An antibiotic biosynthesis monooxygenase offers a binder a chemically mixed site, in which helices carrying acidic, basic and hydrophobic side chains adjoin a loop containing proline. A nanobody must cover the nonpolar surface while accommodating the charges and backbone carbonyls around it. Nothing here has been tested at the bench: structures and effects on binding alike are computed.

Target sequence: MFIVHVDFDVAPQDRPHALAVLRMEVEDVRALPGCRSFAPYPDPANPSRISIVHEWETTEAFAAYAASEAFARSGEELRPLMTAPPSSRRFDATLIEDRA

Starting nanobody: QVQLQESGGGLVQAGGSLRLSCAASGSISSFLLLGWYRQAPGKEREFVATISRGGRTVYADSVKGRFTISRDNAKNTVYLQMNSLKPEDTAVYYCAVRKYLPGQYYGGPRYWGQGTQVTVSS

Backbone model:
Amino acid sequence: MFIVHVDFDVAPQDRPHALAVLRMEVEDVRALPGCRSFAPYPDPANPSRISIVHEWETTEAFAAYAASEAFARSGEELRPLMTAPPSSRRFDATLIEDRA
Amino acid sequence: QVQLQESGGGLVQAGGSLRLSCAASGSISSFLLLGWYRQAPGKEREFVATISRGGRTVYADSVKGRFTISRDNAKNTVYLQMNSLKPEDTAVYYCAVRKYLPGQYYGGPRYWGQGTQVTVSS
Repeated sequence: MFIVHVDFDVAPQDRPHALAVLRMEVEDVRALPGCRSFAPYPDPANPSRISIVHEWETTEAFAAYAASEAFARSGEELRPLMTAPPSSRRFDATLIEDRA
Repeated sequence: QVQLQESGGGLVQAGGSLRLSCAASGSISSFLLLGWYRQAPGKEREFVATISRGGRTVYADSVKGRFTISRDNAKNTVYLQMNSLKPEDTAVYYCAVRKYLPGQYYGGPRYWGQGTQVTVSS
């Protein structure tokens, strides 16, 4: 399983706009081949921070998303709101347990 | 450079409608983010609605279902149709564009109109 954590900052007054952009993309990204999860979150302790946690079956599936129209659309609208370049941490992970 | 002029504001009773227009005096290229923002007295300016160069629209939760943003590229004009207006919609409404160049992070300067007052009485 390939896991990606993306974190970036926006001005606090722009965070509702940035989250609205991401919310519009959630359905499309989750429908992409190999997407297991795509979840944007505001950081409740940092009013500037948005985190996106997404999970892919393979690195190839993630690479296809990074080349997709959904990624390009989000980037076009989000990049102007970012106060610094986003960070991206990537993990090769094995699911140990999935408790309900 | 892009210069923006809003029109269509005014006084309206709750439940009423207004249509705002924003005329741009320069080319609105495919790299601009177009939007409407508002600022109520004593509050920070907030996002209301945006429309991409491809026509994709995004709305603030507080206005979704009541407001509609649209654009006419031939006329370099952006519209905001505001229906079912509430007293909390009272604000100065600003049209805004941002130049966005491929490969750049960090928003460049946003170009703002002068604003148009919308007052919704109860």

Residues are numbered sequentially along each chain, not by an antibody scheme. All substitutions are in the nanobody, and each candidate is compared with the parent sequence, the best design up to that point.

## Candidate 1: CDR2

S52A+T57S is expected to leave binding essentially unchanged. A52 rests against target E77, which the serine only grazes, and position 57 remains at the fringe of target M24. The nanobody's R53 loses its salt bridge to target E76 without evident net cost. The starting sequence remains the parent.

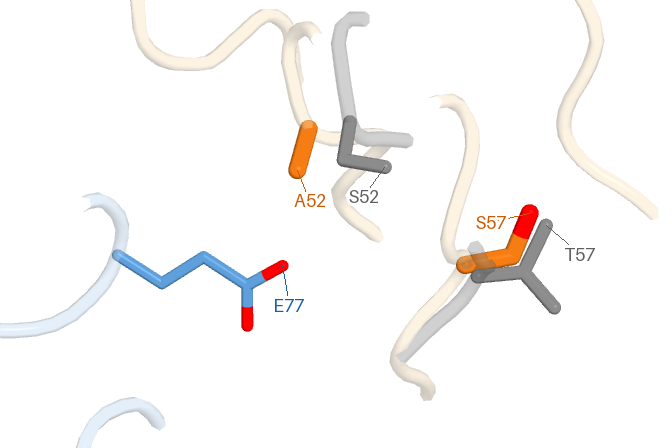
S52A+T57S beside target E77, with old side chains in gray, new ones in orange and the target in blue. Here and below, any dashes link polar atoms that lie close in one sampled model; only those that persist from model to model count as bonds in the text.

## Candidate 2: arginines in CDR2 and CDR3

R56K+R110L is expected to be a much weaker binder and is discarded. No reliable pose emerges. In the parent, R56 forms salt bridges with target E25 and E77 and hydrogen-bonds to the V21 backbone, while R110 pairs with target D14. Lysine keeps the charge but lacks arginine's broad hydrogen-bonding group, and leucine offers neither; either loss could be responsible.

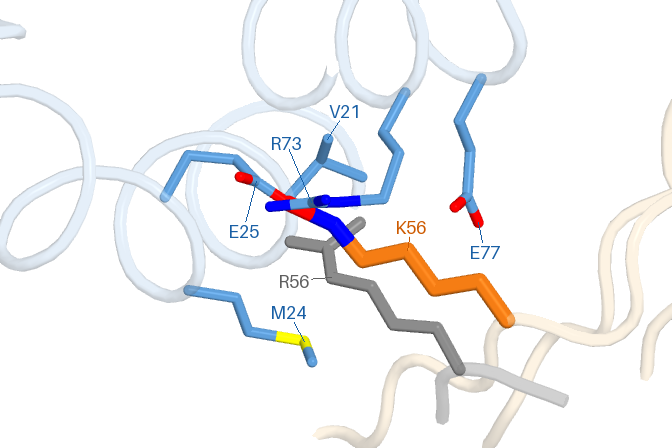
R56K with target V21, M24, E25, R73 and E77.

## Candidate 3: position 58

V58Q alone gives what is expected to be a far weaker binder, and valine stays. The variant cannot be placed with confidence. Valine in CDR2 sits against target A20, V21 and M24, a nonpolar helix face that probably suits a compact hydrocarbon better than a longer, polar amide.

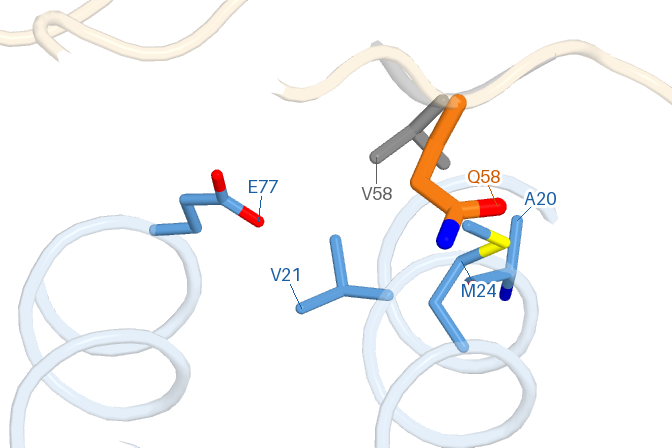
V58Q laid onto the parent's pose, near target A20, V21, M24 and E77.

## Candidate 4: CDR3

With R98L+Y100D, the nanobody is expected to be a weaker binder, so the parent stands. Leucine cannot reproduce the hydrogen bond from R98 to the backbone of target P80. Aspartate gives up the tyrosine's hydrogen bond and packing with target R79 and, despite its complementary charge, finds no lasting partner.

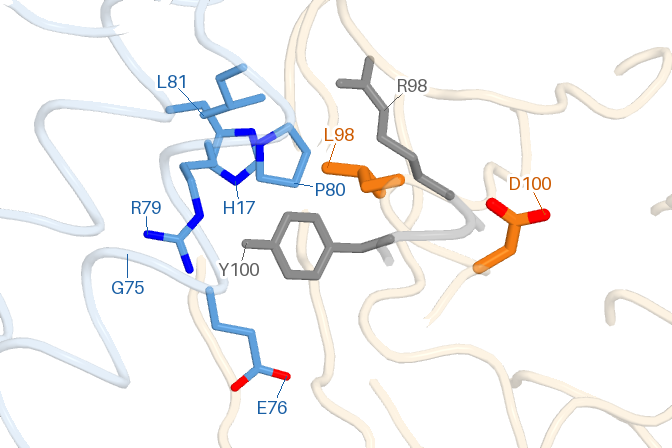
R98L+Y100D near target H17, R79, P80 and L81.

## Candidate 5: position 108

G108S is expected to be a stronger binder and becomes the parent sequence. The CDR3 glycine has no persistent contact, whereas serine packs against target P80 and forms a hydrogen bond with it, backbone to backbone. Since that bond does not use the hydroxyl, serine may help by favoring a suitable loop conformation.

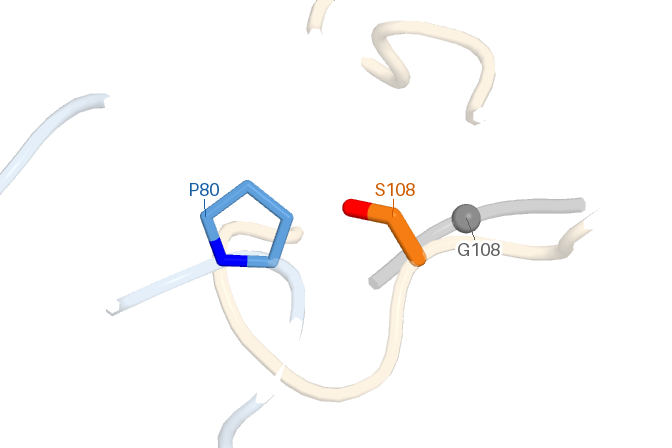
G108S beside target P80.

## Candidate 6: positions 105 and 110

Y105F+R110L is dropped because it is expected to be a weaker binder. Phenylalanine only brushes target R79, where tyrosine packs, and leucine abolishes the salt bridge to target D14. The nanobody's R98 also lets go of target P80, so the cost may be spread across CDR3.

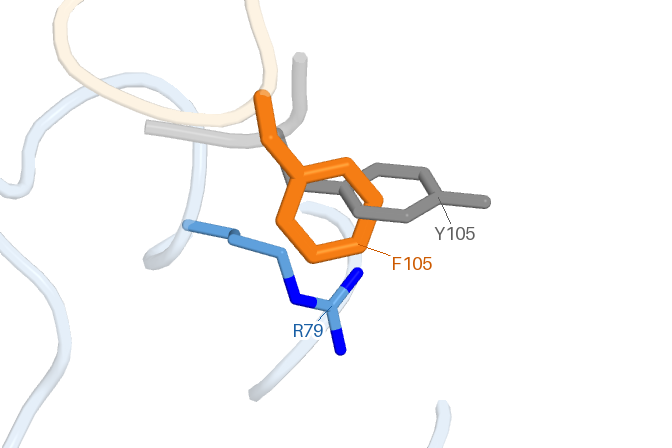
Y105F beside target R79.

## Candidate 7: position 106

Y106S yields a nanobody expected to be a weaker binder, and is not kept. In the current parent, this CDR3 tyrosine lies across target R79, M82, A84, P85 and P86, a surface that serine is apparently too small to cover. Neighboring Y105 takes over part of it, but S108 loses its hold on target P80.

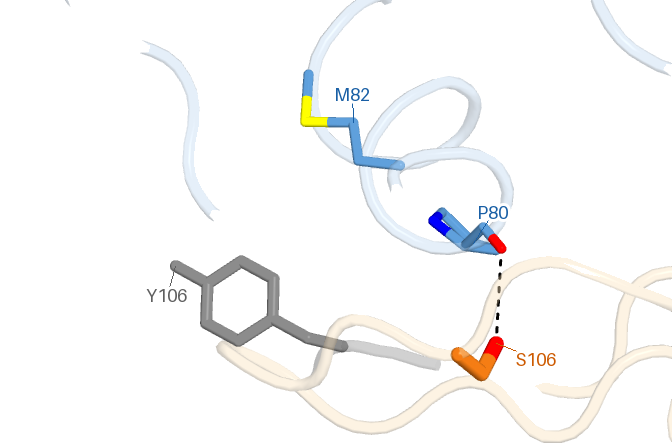
Y106S near target P80 and M82, with the parent laid onto the new pose.

## Candidate 8: all three CDRs

L32F+Y59A+Y106H+S108T is expected to be a weaker binder, leaving the parent in place. Position 32 still packs on target P80, and Y59 has only a faint contact with target A20 to lose. Histidine stays on the target loop but no longer packs on R79 or P86, while the branched threonine loses serine's backbone bond to P80. These CDR3 changes are plausible causes, though neither is isolated.

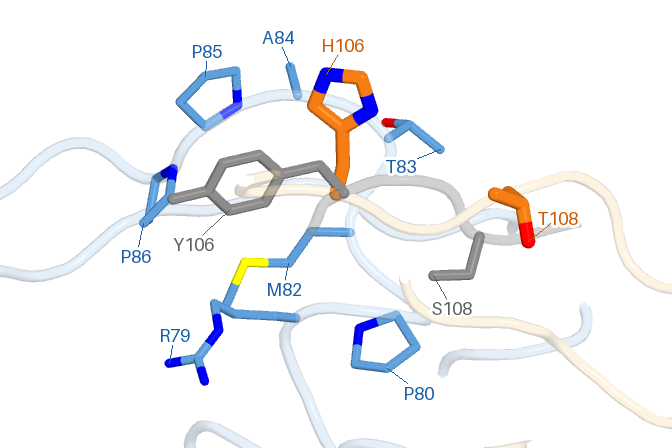
Y106H+S108T along target R79, P80 and M82 through P86.

## Candidate 9: positions 52 and 107

S52F+G107N produces what is expected to be a stronger binder, and both substitutions are carried forward. Phenylalanine in CDR2 keeps the contact with target E77 and extends to the nonpolar V21. Asparagine in CDR3 retains the backbone bond to target M82, adds one to P80 and packs against T83. Either substitution, or both, could supply the gain.

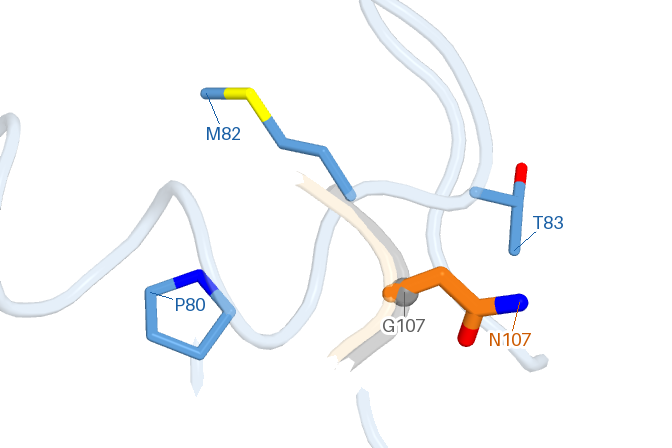
G107N with target P80, M82 and T83.

## Candidate 10: CDR1 and the arginines

For L33Y+R56P+R98Y+R110N, the expectation is a much weaker binder, and the parent is retained. No credible pose is found. The arginines' salt bridges to target E25, E77 and D14 are all removed together, the last of these residues now pairing with R98 as well as R110. Any effect of replacing L33, which rests on target P80 and L81, is masked.

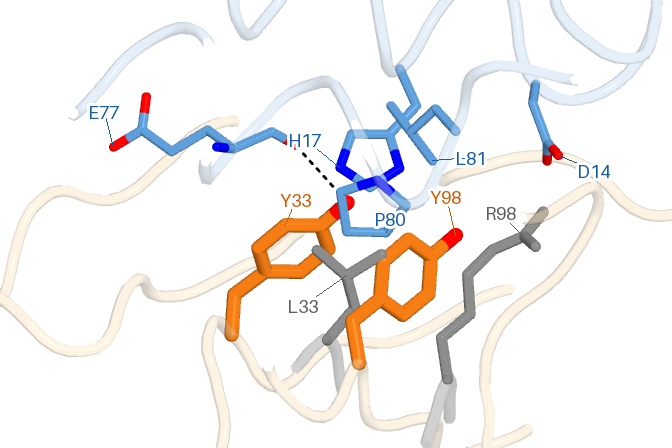
L33Y+R98Y near target D14, H17, E77, P80 and L81.

## Candidate 11: CDR2 and CDR3

T50Y+V58M+R98V+R110K is rejected, as it is expected to be a far weaker binder. Its placement is too uncertain to show new contacts. Larger side chains may crowd the helix where T50 hydrogen-bonds to target H17 and V58 meets A20, V21 and M24. The arginines that pair with target D14 are replaced too, so the cause is ambiguous.

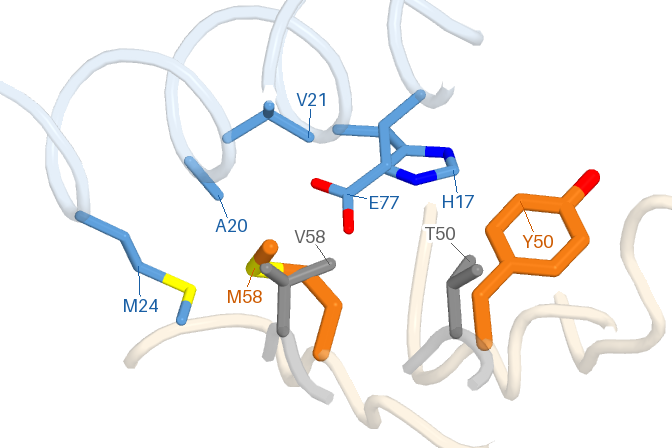
T50Y+V58M against target H17, A20, V21, M24 and E77.

## Candidate 12: position 100

Y100Q is expected to bind about as well as the parent, which it does not displace. Tyrosine has by now lost its initial contact with target R79, and glutamine makes no steady contact either, which probably explains the tolerance.

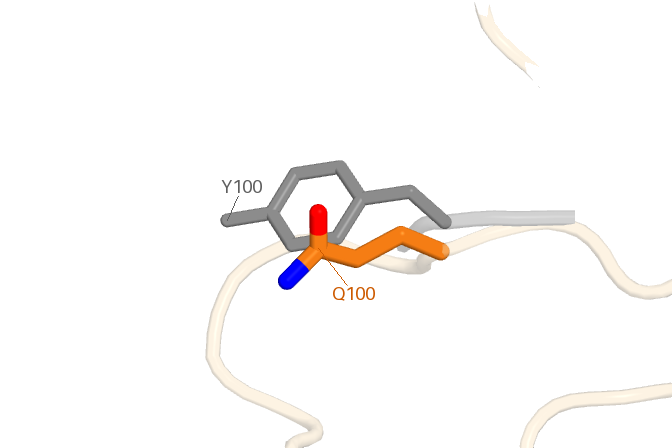
Y100Q, with no target residue close enough to be drawn.

## Candidate 13: aromatics and arginines

F52H+R56N+R98V+Y106T is expected to be a much weaker binder and is set aside. Histidine gains a hydrogen bond to target E76 but leaves V21, and asparagine offers E77 a hydrogen bond in place of the salt bridges of R56. Valine loses the polar links to target D14 and P80, while threonine keeps only M82 from the tyrosine's broad footprint. The new bonds apparently cannot offset so much lost charge pairing and packing.

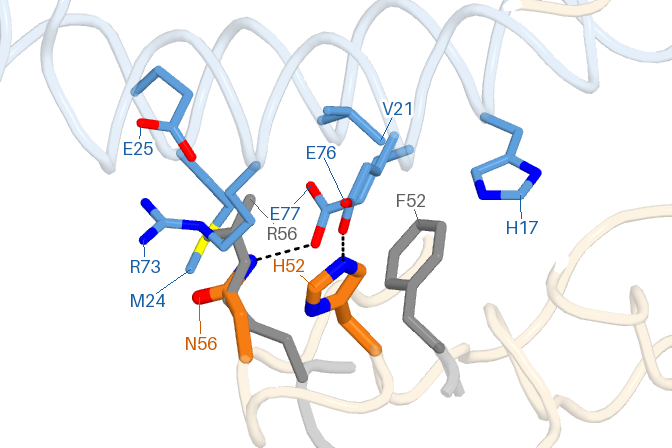
F52H+R56N among target V21, M24, E25, R73, E76 and E77.

## Candidate 14: CDR1 and prolines

L32I+L33Y+T57P+Y105P is expected to be a stronger binder, and the whole set enters the parent sequence. Y33 keeps leucine's packing on target P80 and L81, reaches H17 and E77, and hydrogen-bonds to the E77 backbone. I32 stays on P80, and the prolines remain peripheral, like the residues they replace. A tyrosine bridging the target's helices is the most visible explanation, although the prolines may also stiffen their loops.

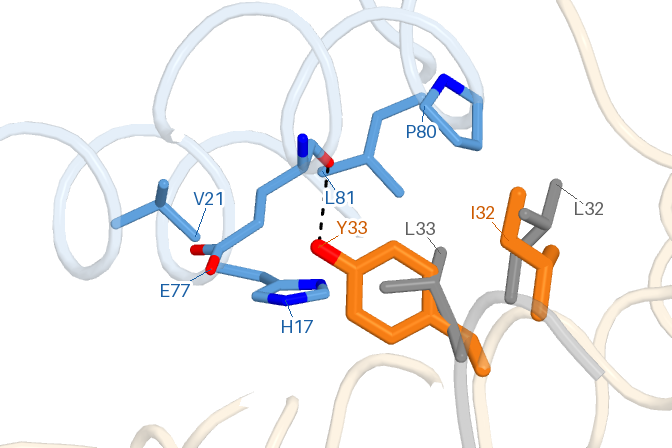
L32I+L33Y with target H17, V21, E77, P80 and L81.

## Candidate 15: positions 50 and 105

T50K+P105I gives a design expected to be a far weaker binder, and goes no further. It has no dependable pose. A long, charged lysine may not fit where threonine meets target H17. Position 105 only skims target R79 and P80, though removing its proline could alter the shape of CDR3.

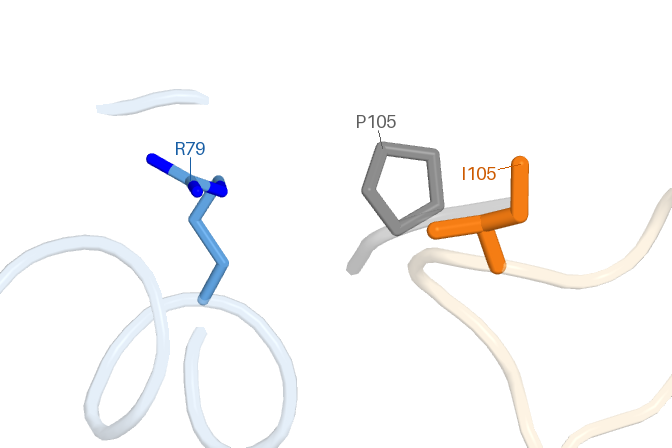
P105I laid onto the parent's pose, near target R79.

## Candidate 16: positions 52 and 110

With F52S+R110D, a much weaker binder is expected, and the parent is kept. Serine scarcely reaches target E77, whereas phenylalanine now packs on both E76 and E77. Aspartate removes the salt bridge to target D14 and may repel that residue, but the effects cannot be separated.

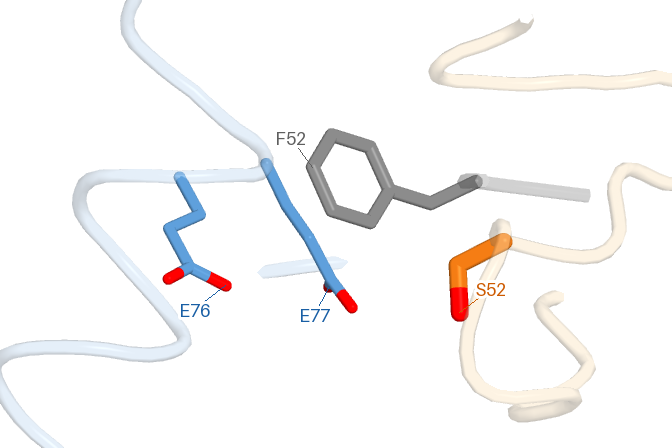
F52S beside target E76 and E77.

## Candidate 17: position 98

R98G is expected to be a weaker binder, so arginine remains. Glycine gives up the salt bridge to target D14, the hydrogen bond to the P80 backbone and the packing on L81. The nanobody's Y33 also loses its contacts with target E77 and P80, suggesting that R98 supports the surrounding interface.

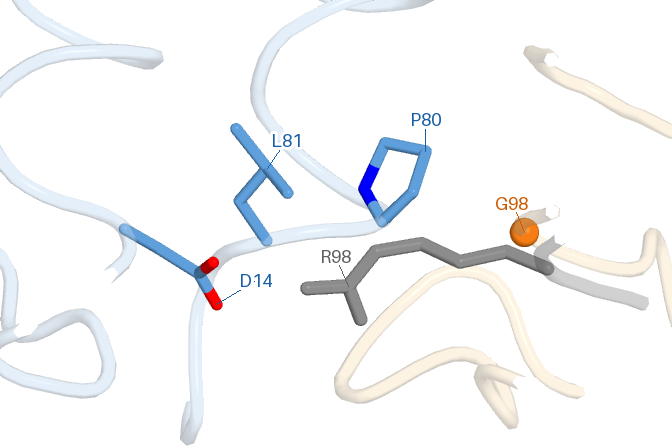
R98G with target D14, P80 and L81.

## Candidate 18: positions 50 and 57

T50S+P57I makes no appreciable difference to expected binding and is not adopted. Serine preserves threonine's hydrogen bond and packing with target H17, so a small hydroxyl-bearing residue seems sufficient. Isoleucine, like proline, lies at the margin of target M24.

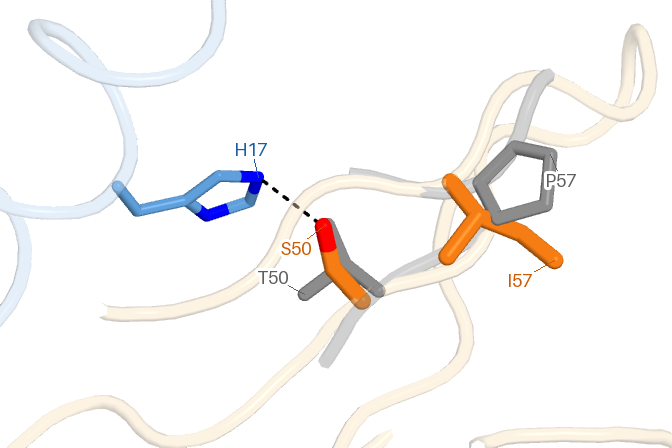
T50S+P57I with target H17.

## What the site favors

The best design is candidate 14, which carries L32I+L33Y+S52F+T57P+Y105P+G107N+G108S relative to the start. It has a confidently modelled interface and is expected to be a much stronger binder than the starting nanobody.

Final nanobody: QVQLQESGGGLVQAGGSLRLSCAASGSISSFIYLGWYRQAPGKEREFVATIFRGGRPVYADSVKGRFTISRDNAKNTVYLQMNSLKPEDTAVYYCAVRKYLPGQPYNSPRYWGQGTQVTVSS

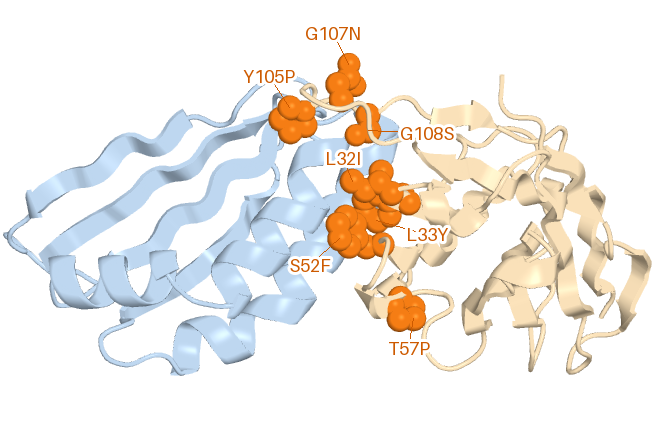
The final complex, with the target in pale blue, the nanobody in pale orange and side chains that differ from the start as orange spheres.

The predictions favor a compact hydrophobe at nanobody position 58 against target A20, V21 and M24, tyrosine at 106 across the target loop, and serine at 108 for backbone pairing with P80. Arginine at 98 links target D14 to the P80 backbone. Each of these preferences is supported by a single substitution.

Evidence from combined substitutions favors tyrosine at 33 between the target's helices, phenylalanine at 52 over E76 and E77, asparagine at 107 along the target backbone, and threonine or serine at 50 beside H17. It also favors arginines at 56, facing target E25 and E77, and at 110, facing D14; every candidate that replaces either is predicted to bind more weakly. Positions 57 and 100 appear more permissive. On these predictions, a design should avoid replacing the interface arginines, shrinking the aromatics at 52 and 106, or putting long or bulky side chains at 50 and 58.